# An Antibody Against a Paenibacillus DUF7660 Protein

A tryptophan stands out at this site, set in a helix among alanines and acidic residues. It belongs to our target, a DUF7660 domain-containing protein from Paenibacillus, and the binder is an antibody Fv. Every structure and every change in binding here is computed, with nothing measured in the lab.

Target sequence, possibly one domain of the protein: MNPNDVSSKDELVAFLHTLRHDLTDNATSWENQTLESFLEAMAAWLNDSDDANSKTPTWSLLATSLLAGKAYE

Starting heavy and light chains: VH: QVQLQESGPGLVKPSQTLSLTCTVSAYSITNGGGWNWIRQHPGKGLEWIGYISFSGSTNYNPSLKSRVTISRDTSKNQFSLKLSSVTAADTAVYYCARDGKGNRLKSWGQGTTLTVSS VL: DIQMTQSPSSLSASVGDRVTITCRASQNIGSYLAWYQQKPGKVPKPLIYSASTLDSGVPSRFSGSGSGTDFTLTISSLQPEDVATYFCHQAFSYPQTFGAGTKLELK

Backbone model:
Amino acid sequence: MNPNDVSSKDELVAFLHTLRHDLTDNATSWENQTLESFLEAMAAWLNDSDDANSKTPTWSLLATSLLAGKAYE
Amino acid sequence: QVQLQESGPGLVKPSQTLSLTCTVSAYSITNGGGWNWIRQHPGKGLEWIGYISFSGSTNYNPSLKSRVTISRDTSKNQFSLKLSSVTAADTAVYYCARDGKGNRLKSWGQGTTLTVSS
Amino acid sequence: DIQMTQSPSSLSASVGDRVTITCRASQNIGSYLAWYQQKPGKVPKPLIYSASTLDSGVPSRFSGSGSGTDFTLTISSLQPEDVATYFCHQAFSYPQTFGAGTKLELK
């Protein structure tokens, strides 16, 4: 899963399905296994990231923030 | 808890390329965080070298950028530092570290000493 | 590059003393300031991140304050195991930079 390769809506949809399957198949690798902790981690990562300070969001920024939701602590 | 361990040669001659590897256990390097290299010079304190993110993106200290490559081997759960054209000024303890919230360096390896000597 | 000026460079204090260490950034870093403790021969250990948030397992006698350019690490009642060098660290902008350290000793 490489969020840097996500540059379109269709690629983001595919990325989300990959992330869903990863949660199902590899749940123990997820630091943030509840919806609450996932959303908190996304928000923290976006606040911490230089890309989050950009005025123009990108598909890759969104994909990266989703992956941070999995594991940012 | 995540554990990081540096490995490398200890001694390198001037003009050679330093190559260090950080082995990460109890956590996949693709699962989150930025994977950092830091060095500590005798008497000069700490210097951030750069990182590779869990997605493979890199960022390097501009003072070292022309000589630094940080890469990863996800199958071995390792990330590596190459520093070319070393001089005595590159003598330091080298640490690998994982960042976390607030961009602090949350988890550190034990450090490995590199000496550059003729 | 953001320079981090840490003071004092060293200090001596007695067990039970209130200890204050300061860190000044050359430009506004918001609250992206962390503190680390390094004992001789050991790796740096995170103490505080985001200026004032205590890291897991850090004793409550440690606290951090400040935002913008001026930051303070406080030990409310010094213990013998607090003898170490303390570093501040900004992670607001690249390259990340550190203060030169404050060596804390017992009298």

Numbering runs sequentially along each chain, without an antibody numbering scheme. Each mutant is made from, and compared with, the best design so far, which we call the parent.

## CDR-H1 and CDR-H2

We begin with heavy-chain G33P in CDR-H1, where the glycine has no consistent contact with the target. Carrying G33P, the binder is predicted to attach more firmly, and this mutant becomes the parent.

The proline rests against target W45, S49 and Y72, and the binding pose shifts. Heavy-chain S53, F54 and S55 now engage target D51, while light-chain Y32 loses some contact with target N47 and D48. Proline offers a nonpolar ring to aromatic neighbours and restricts the backbone. Either may help, though the benefit could also come through the new pose.

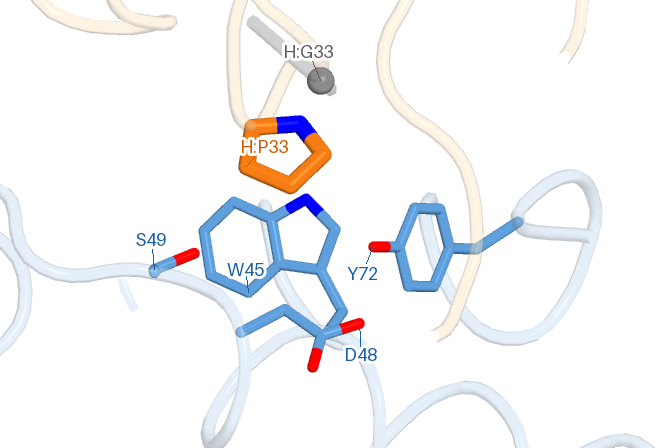
Heavy-chain G33P near target W45, D48, S49 and Y72, with the old binder laid onto the new pose, the old residue in gray, the new in orange and the target's residues in blue. In every panel, a dashed line is a polar contact in that particular model; some don't hold up in repeat predictions, and the text doesn't count them.

Heavy-chain Y51F removes the hydroxyl from a CDR-H2 tyrosine that hydrogen-bonds to target D50. The predicted hold on the target is neither tighter nor looser, so the parent stays. The phenylalanine makes no lasting target contact. The lost bond seems to be worth little, perhaps because water can serve the aspartate equally well.

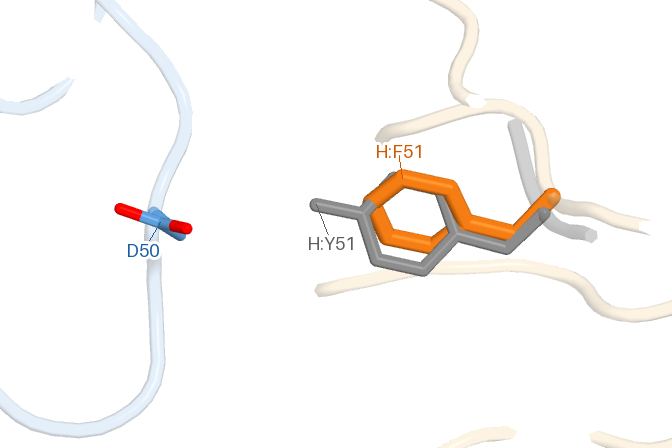
Heavy-chain Y51F beside target D50.

Heavy-chain Y27M replaces a CDR-H1 ring that lies against target A71. Should it be adopted, the target is expected to be held about as tightly as before, and we keep the tyrosine. Methionine only grazes A71, and heavy-chain P33 and S55 lose their packing against target S49 and N53, respectively. Close packing at position 27 appears dispensable, at least when the replacement is large and uncharged.

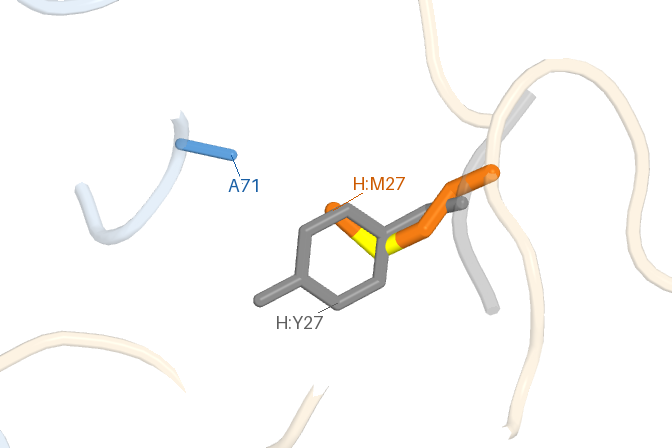
Heavy-chain Y27M beside target A71.

Heavy-chain N31I alters a residue that touches target L67 and hydrogen-bonds through its backbone to target W45. With this mutation, the modelled attachment is firmer, and I31 is carried forward.

The isoleucine keeps the backbone bond and sits against both L67 and A68 of the target. Nearby, heavy-chain F54 trades contact with target T64 for L61. Leucine and alanine side chains offer an amide no hydrogen-bond partner, so a branched hydrocarbon is probably the better match.

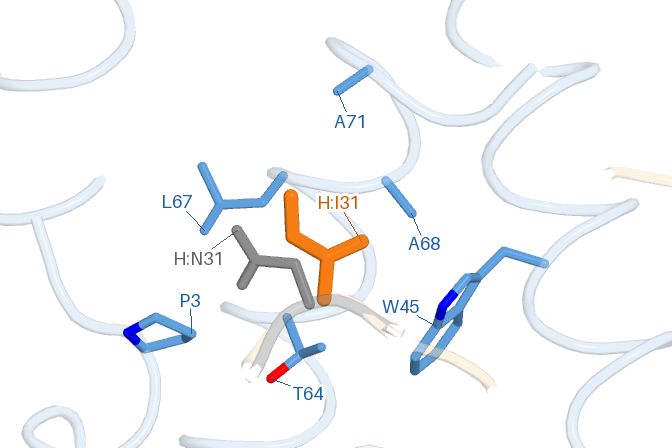
Heavy-chain N31I among target P3, W45, T64, L67, A68 and A71.

## Around target D48 and D51

Heavy-chain G102Y adds a large side chain in CDR-H3, where the glycine backbone hydrogen-bonds to target D48. The computed effect on binding is negligible, and the parent is unchanged.

The tyrosine preserves that bond, covers target A44 and hydrogen-bonds to target E40. Its neighbour, heavy-chain K101, however, loses its packing on target A41 and its backbone bond to target Y72. Gains and losses plausibly cancel, which is why we always inspect the residues next to a mutation.

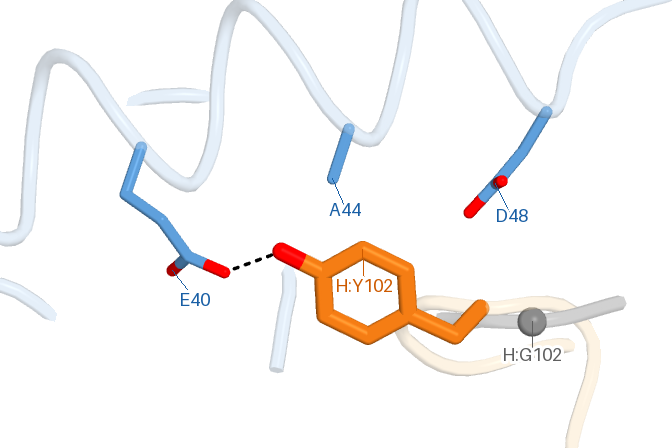
Heavy-chain G102Y with target E40, A44 and D48.

Heavy-chain S57N lengthens a CDR-H2 residue that hydrogen-bonds to target D51. Should the asparagine be adopted, the predicted grip is about the same, so serine remains. The asparagine also bonds to D51 and adds some packing, while heavy-chain S53 stops packing on that aspartate and F54 moves its contact from target S54 to T64. The extra atoms seem to redistribute contacts without adding much.

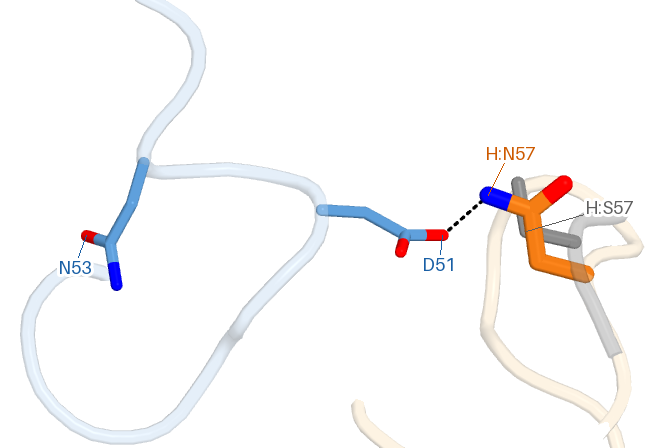
Heavy-chain S57N near target D51 and N53.

Heavy-chain N103S shortens a CDR-H3 residue that leans on target D48 and hydrogen-bonds to its backbone. Carrying N103S, the binder is expected to attach less firmly, and we set the mutant aside. The serine scarcely reaches D48, and renewed contact between heavy-chain F54 and target T64 does not compensate. Being polar is apparently insufficient here, because the side chain must also deliver a donor to the target backbone.

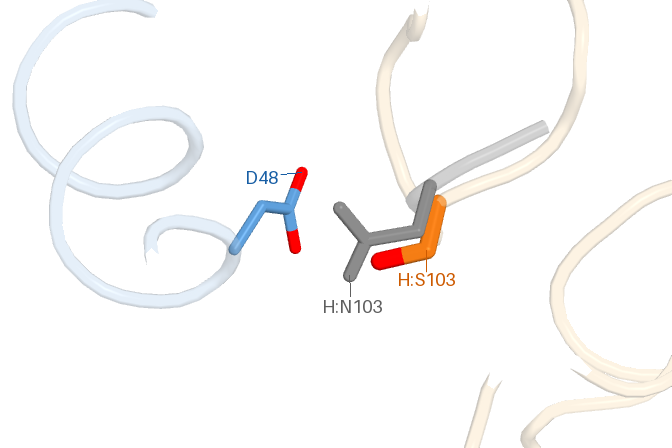
Heavy-chain N103S beside target D48.

Light-chain Y32R changes a CDR-L1 tyrosine that, in the current parent, hydrogen-bonds to target N47. The predicted effect is a tighter hold, and this mutant is the new parent.

The arginine hydrogen-bonds to the N47 backbone, lies along target D48 and forms a salt bridge with it. Heavy-chain R98 also gains packing against target E73. The likely reason for the gain is that arginine supplies both hydrogen-bond donors and a positive charge to an acidic surface.

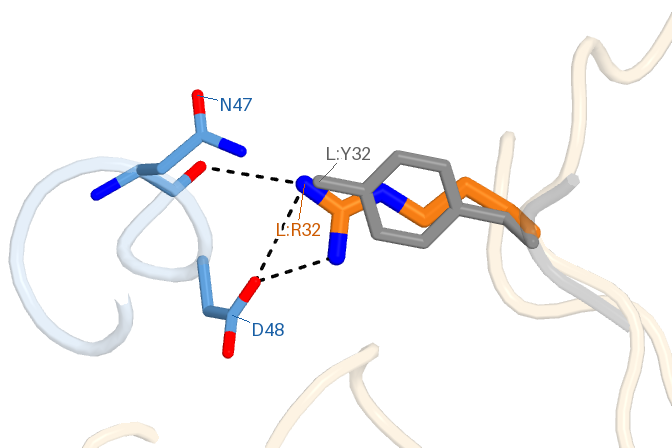
Light-chain Y32R with target N47 and D48.

## The target's N-terminus and the surface near W45

Heavy-chain T30L replaces a CDR-H1 threonine that only brushes target N2, P3, N4 and T64. Should leucine take its place, the target is predicted to be held more tightly, so L30 joins the parent. The leucine settles against the ring of target P3. A longer, nonpolar side chain probably turns a glancing approach into useful hydrophobic packing.

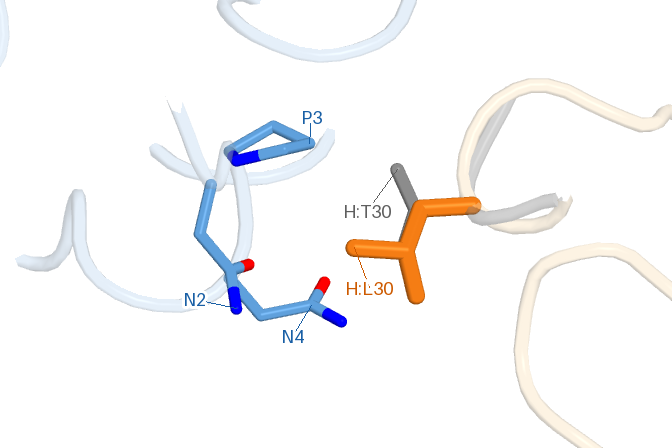
Heavy-chain T30L near target N2, P3 and N4.

Heavy-chain F54S removes a CDR-H2 ring that contacts target W45, D51, S54, L61 and T64. Carrying it, the binder attaches less firmly in the prediction, and phenylalanine is retained.

The serine's only contact is a hydrogen bond to D51. Heavy-chain Y51 and S55 pick up bonds to target D50 and D51, respectively, but S55 lets go of target N53. These polar additions seem unable to replace a ring that shields a broad, partly hydrophobic surface from water.

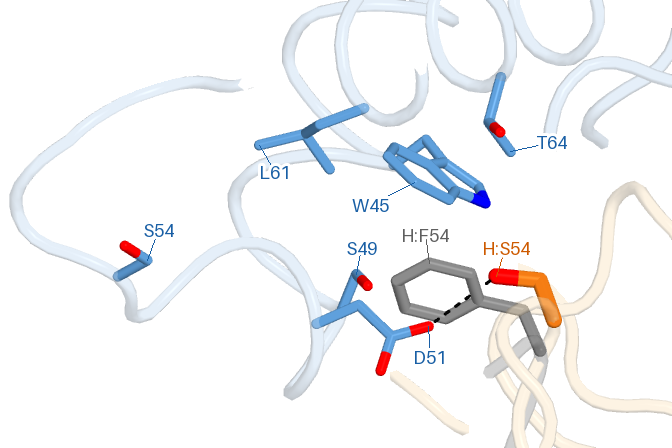
Heavy-chain F54S among target W45, S49, D51, S54, L61 and T64.

## CDR-H3

Heavy-chain N103D swaps an amide for a carboxylate at the asparagine that touches target D48 and bonds to its backbone. The computed hold is looser, and the parent stands.

The aspartate puts negative charge close to D48, and the backbone bond disappears. Light-chain R32 also loses its bond to target N47 and its packing on D48. Serine lacks the reach and aspartate lacks the donor, so both results suggest that the amide matters, with repulsion a likely added cost here.

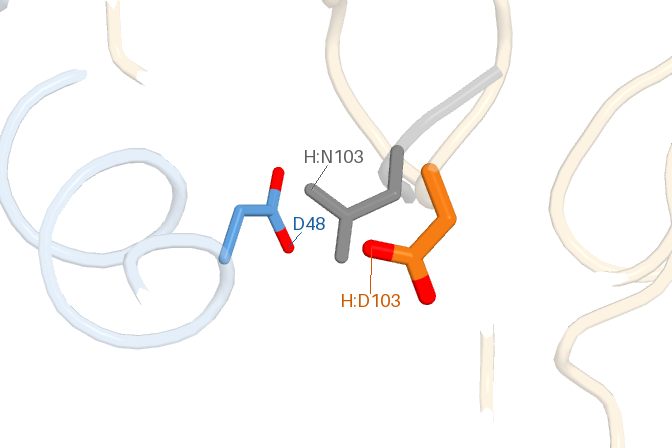
Heavy-chain N103D beside target D48.

Heavy-chain G100D adds a side chain where glycine makes a backbone hydrogen bond to target Y72. Should it be adopted, the target is predicted to be held far more weakly, so glycine stays.

The aspartate keeps that bond, packs against target Y72 and E73, and even bonds to the E73 backbone. Yet it sets its charge beside the glutamate's, and heavy-chain R98 and K106 lose their packing on E73. Repulsion and crowding probably outweigh the new contacts, although this mutant cannot separate the two.

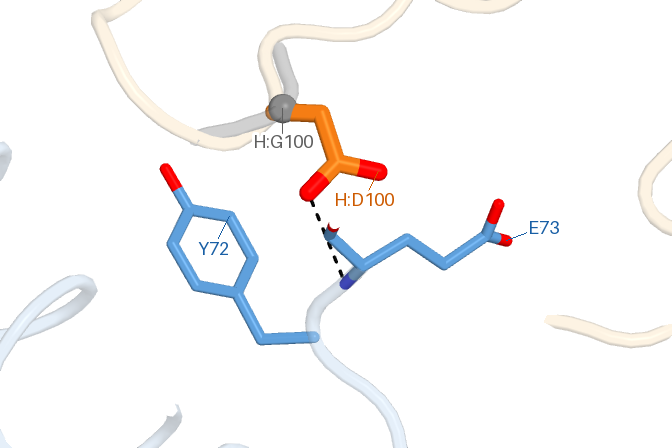
Heavy-chain G100D with target Y72 and E73.

## Returning to CDR-H1 and CDR-H2

Heavy-chain P33V replaces the proline lying against target W45, S49 and Y72 with another small nonpolar residue. With valine, the modelled attachment is far less firm, and we keep the proline.

Valine touches target D48, S49 and Y72 but misses W45. The backbone bond to W45 passes from heavy-chain I31 to G32, while I31 loses target A68 and heavy-chain L30 loses target P3. Since glycine and valine both fare worse, proline probably shapes the loop as well as packing on the tryptophan.

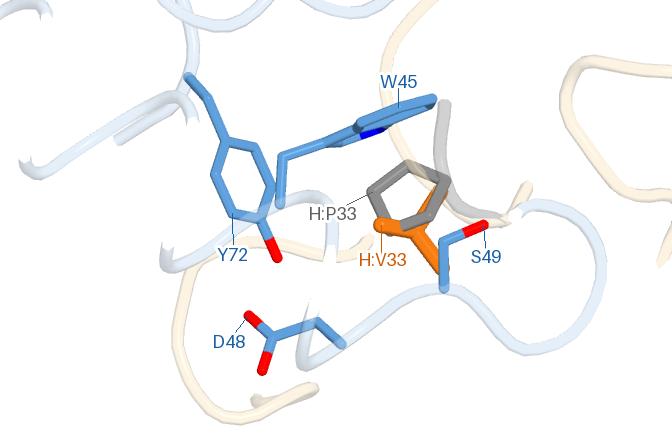
Heavy-chain P33V among target W45, D48, S49 and Y72.

Heavy-chain Y27E puts an acid in place of the ring on target A71. The expected effect is a looser hold, so the mutation is dropped. Glutamate hardly touches A71, and heavy-chain R98 loses its packing and salt bridge with target E73. Methionine gives up the same A71 packing without a predicted penalty, so charge is the likelier cause, perhaps by drawing R98 away from the target.

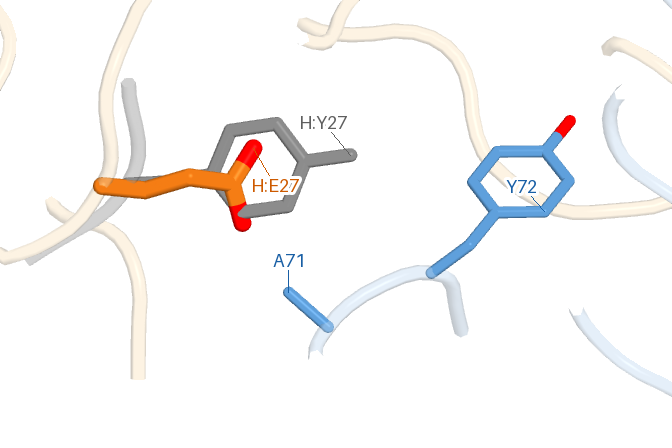
Heavy-chain Y27E near target A71 and Y72.

Heavy-chain S57P removes the hydroxyl that hydrogen-bonds to target D51. Should proline be adopted, the target is predicted to be held about equally tightly, and the parent remains. Proline simply rests against D51. With serine, asparagine and proline all comparable, this hydrogen bond appears optional.

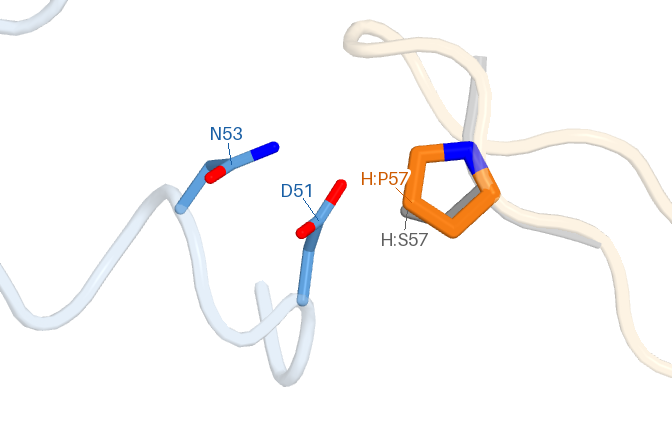
Heavy-chain S57P near target D51 and N53.

## The whole interface

The best design carries heavy-chain T30L, N31I and G33P with light-chain Y32R. It is predicted to bind far better than the starting antibody, and its interface is modelled with confidence.

Its sequence is: VH: QVQLQESGPGLVKPSQTLSLTCTVSAYSILIGPGWNWIRQHPGKGLEWIGYISFSGSTNYNPSLKSRVTISRDTSKNQFSLKLSSVTAADTAVYYCARDGKGNRLKSWGQGTTLTVSS VL: DIQMTQSPSSLSASVGDRVTITCRASQNIGSRLAWYQQKPGKVPKPLIYSASTLDSGVPSRFSGSGSGTDFTLTISSLQPEDVATYFCHQAFSYPQTFGAGTKLELK

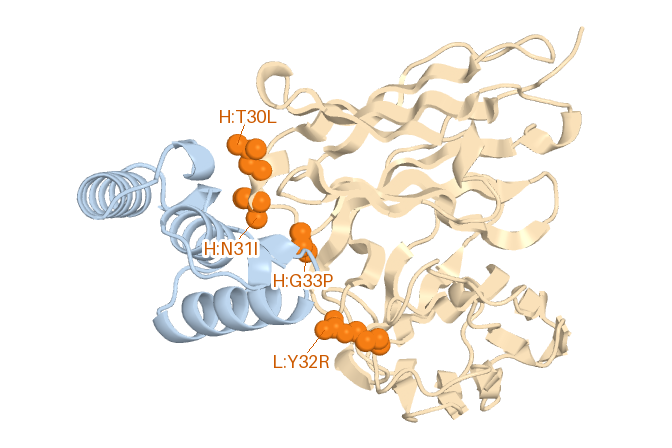
The final complex, with the target in pale blue, the binder in pale orange and the side chains that differ from the start as orange spheres.

The predictions favor nonpolar side chains around target W45 and the neighbouring helices. On the heavy chain, that means leucine at 30 for target P3, isoleucine at 31 for L67 and A68, proline at 33 against W45 and Y72, and phenylalanine at 54 across W45, L61 and T64.

On the acidic side, they favor donors and positive charge, with light-chain R32 and the amide of heavy-chain N103 at target D48. Heavy-chain R98 and K101 form salt bridges with target E73 and E40, respectively, though neither is tested by mutation. Heavy-chain positions 51, 57 and 102 tolerate the substitutions tried, and 27 accepts methionine.

Above all, the predictions argue against aspartate in place of heavy-chain G100 and valine in place of P33. They also disfavor acids at heavy-chain 27 and 103, and shrinking F54 or N103 to serine.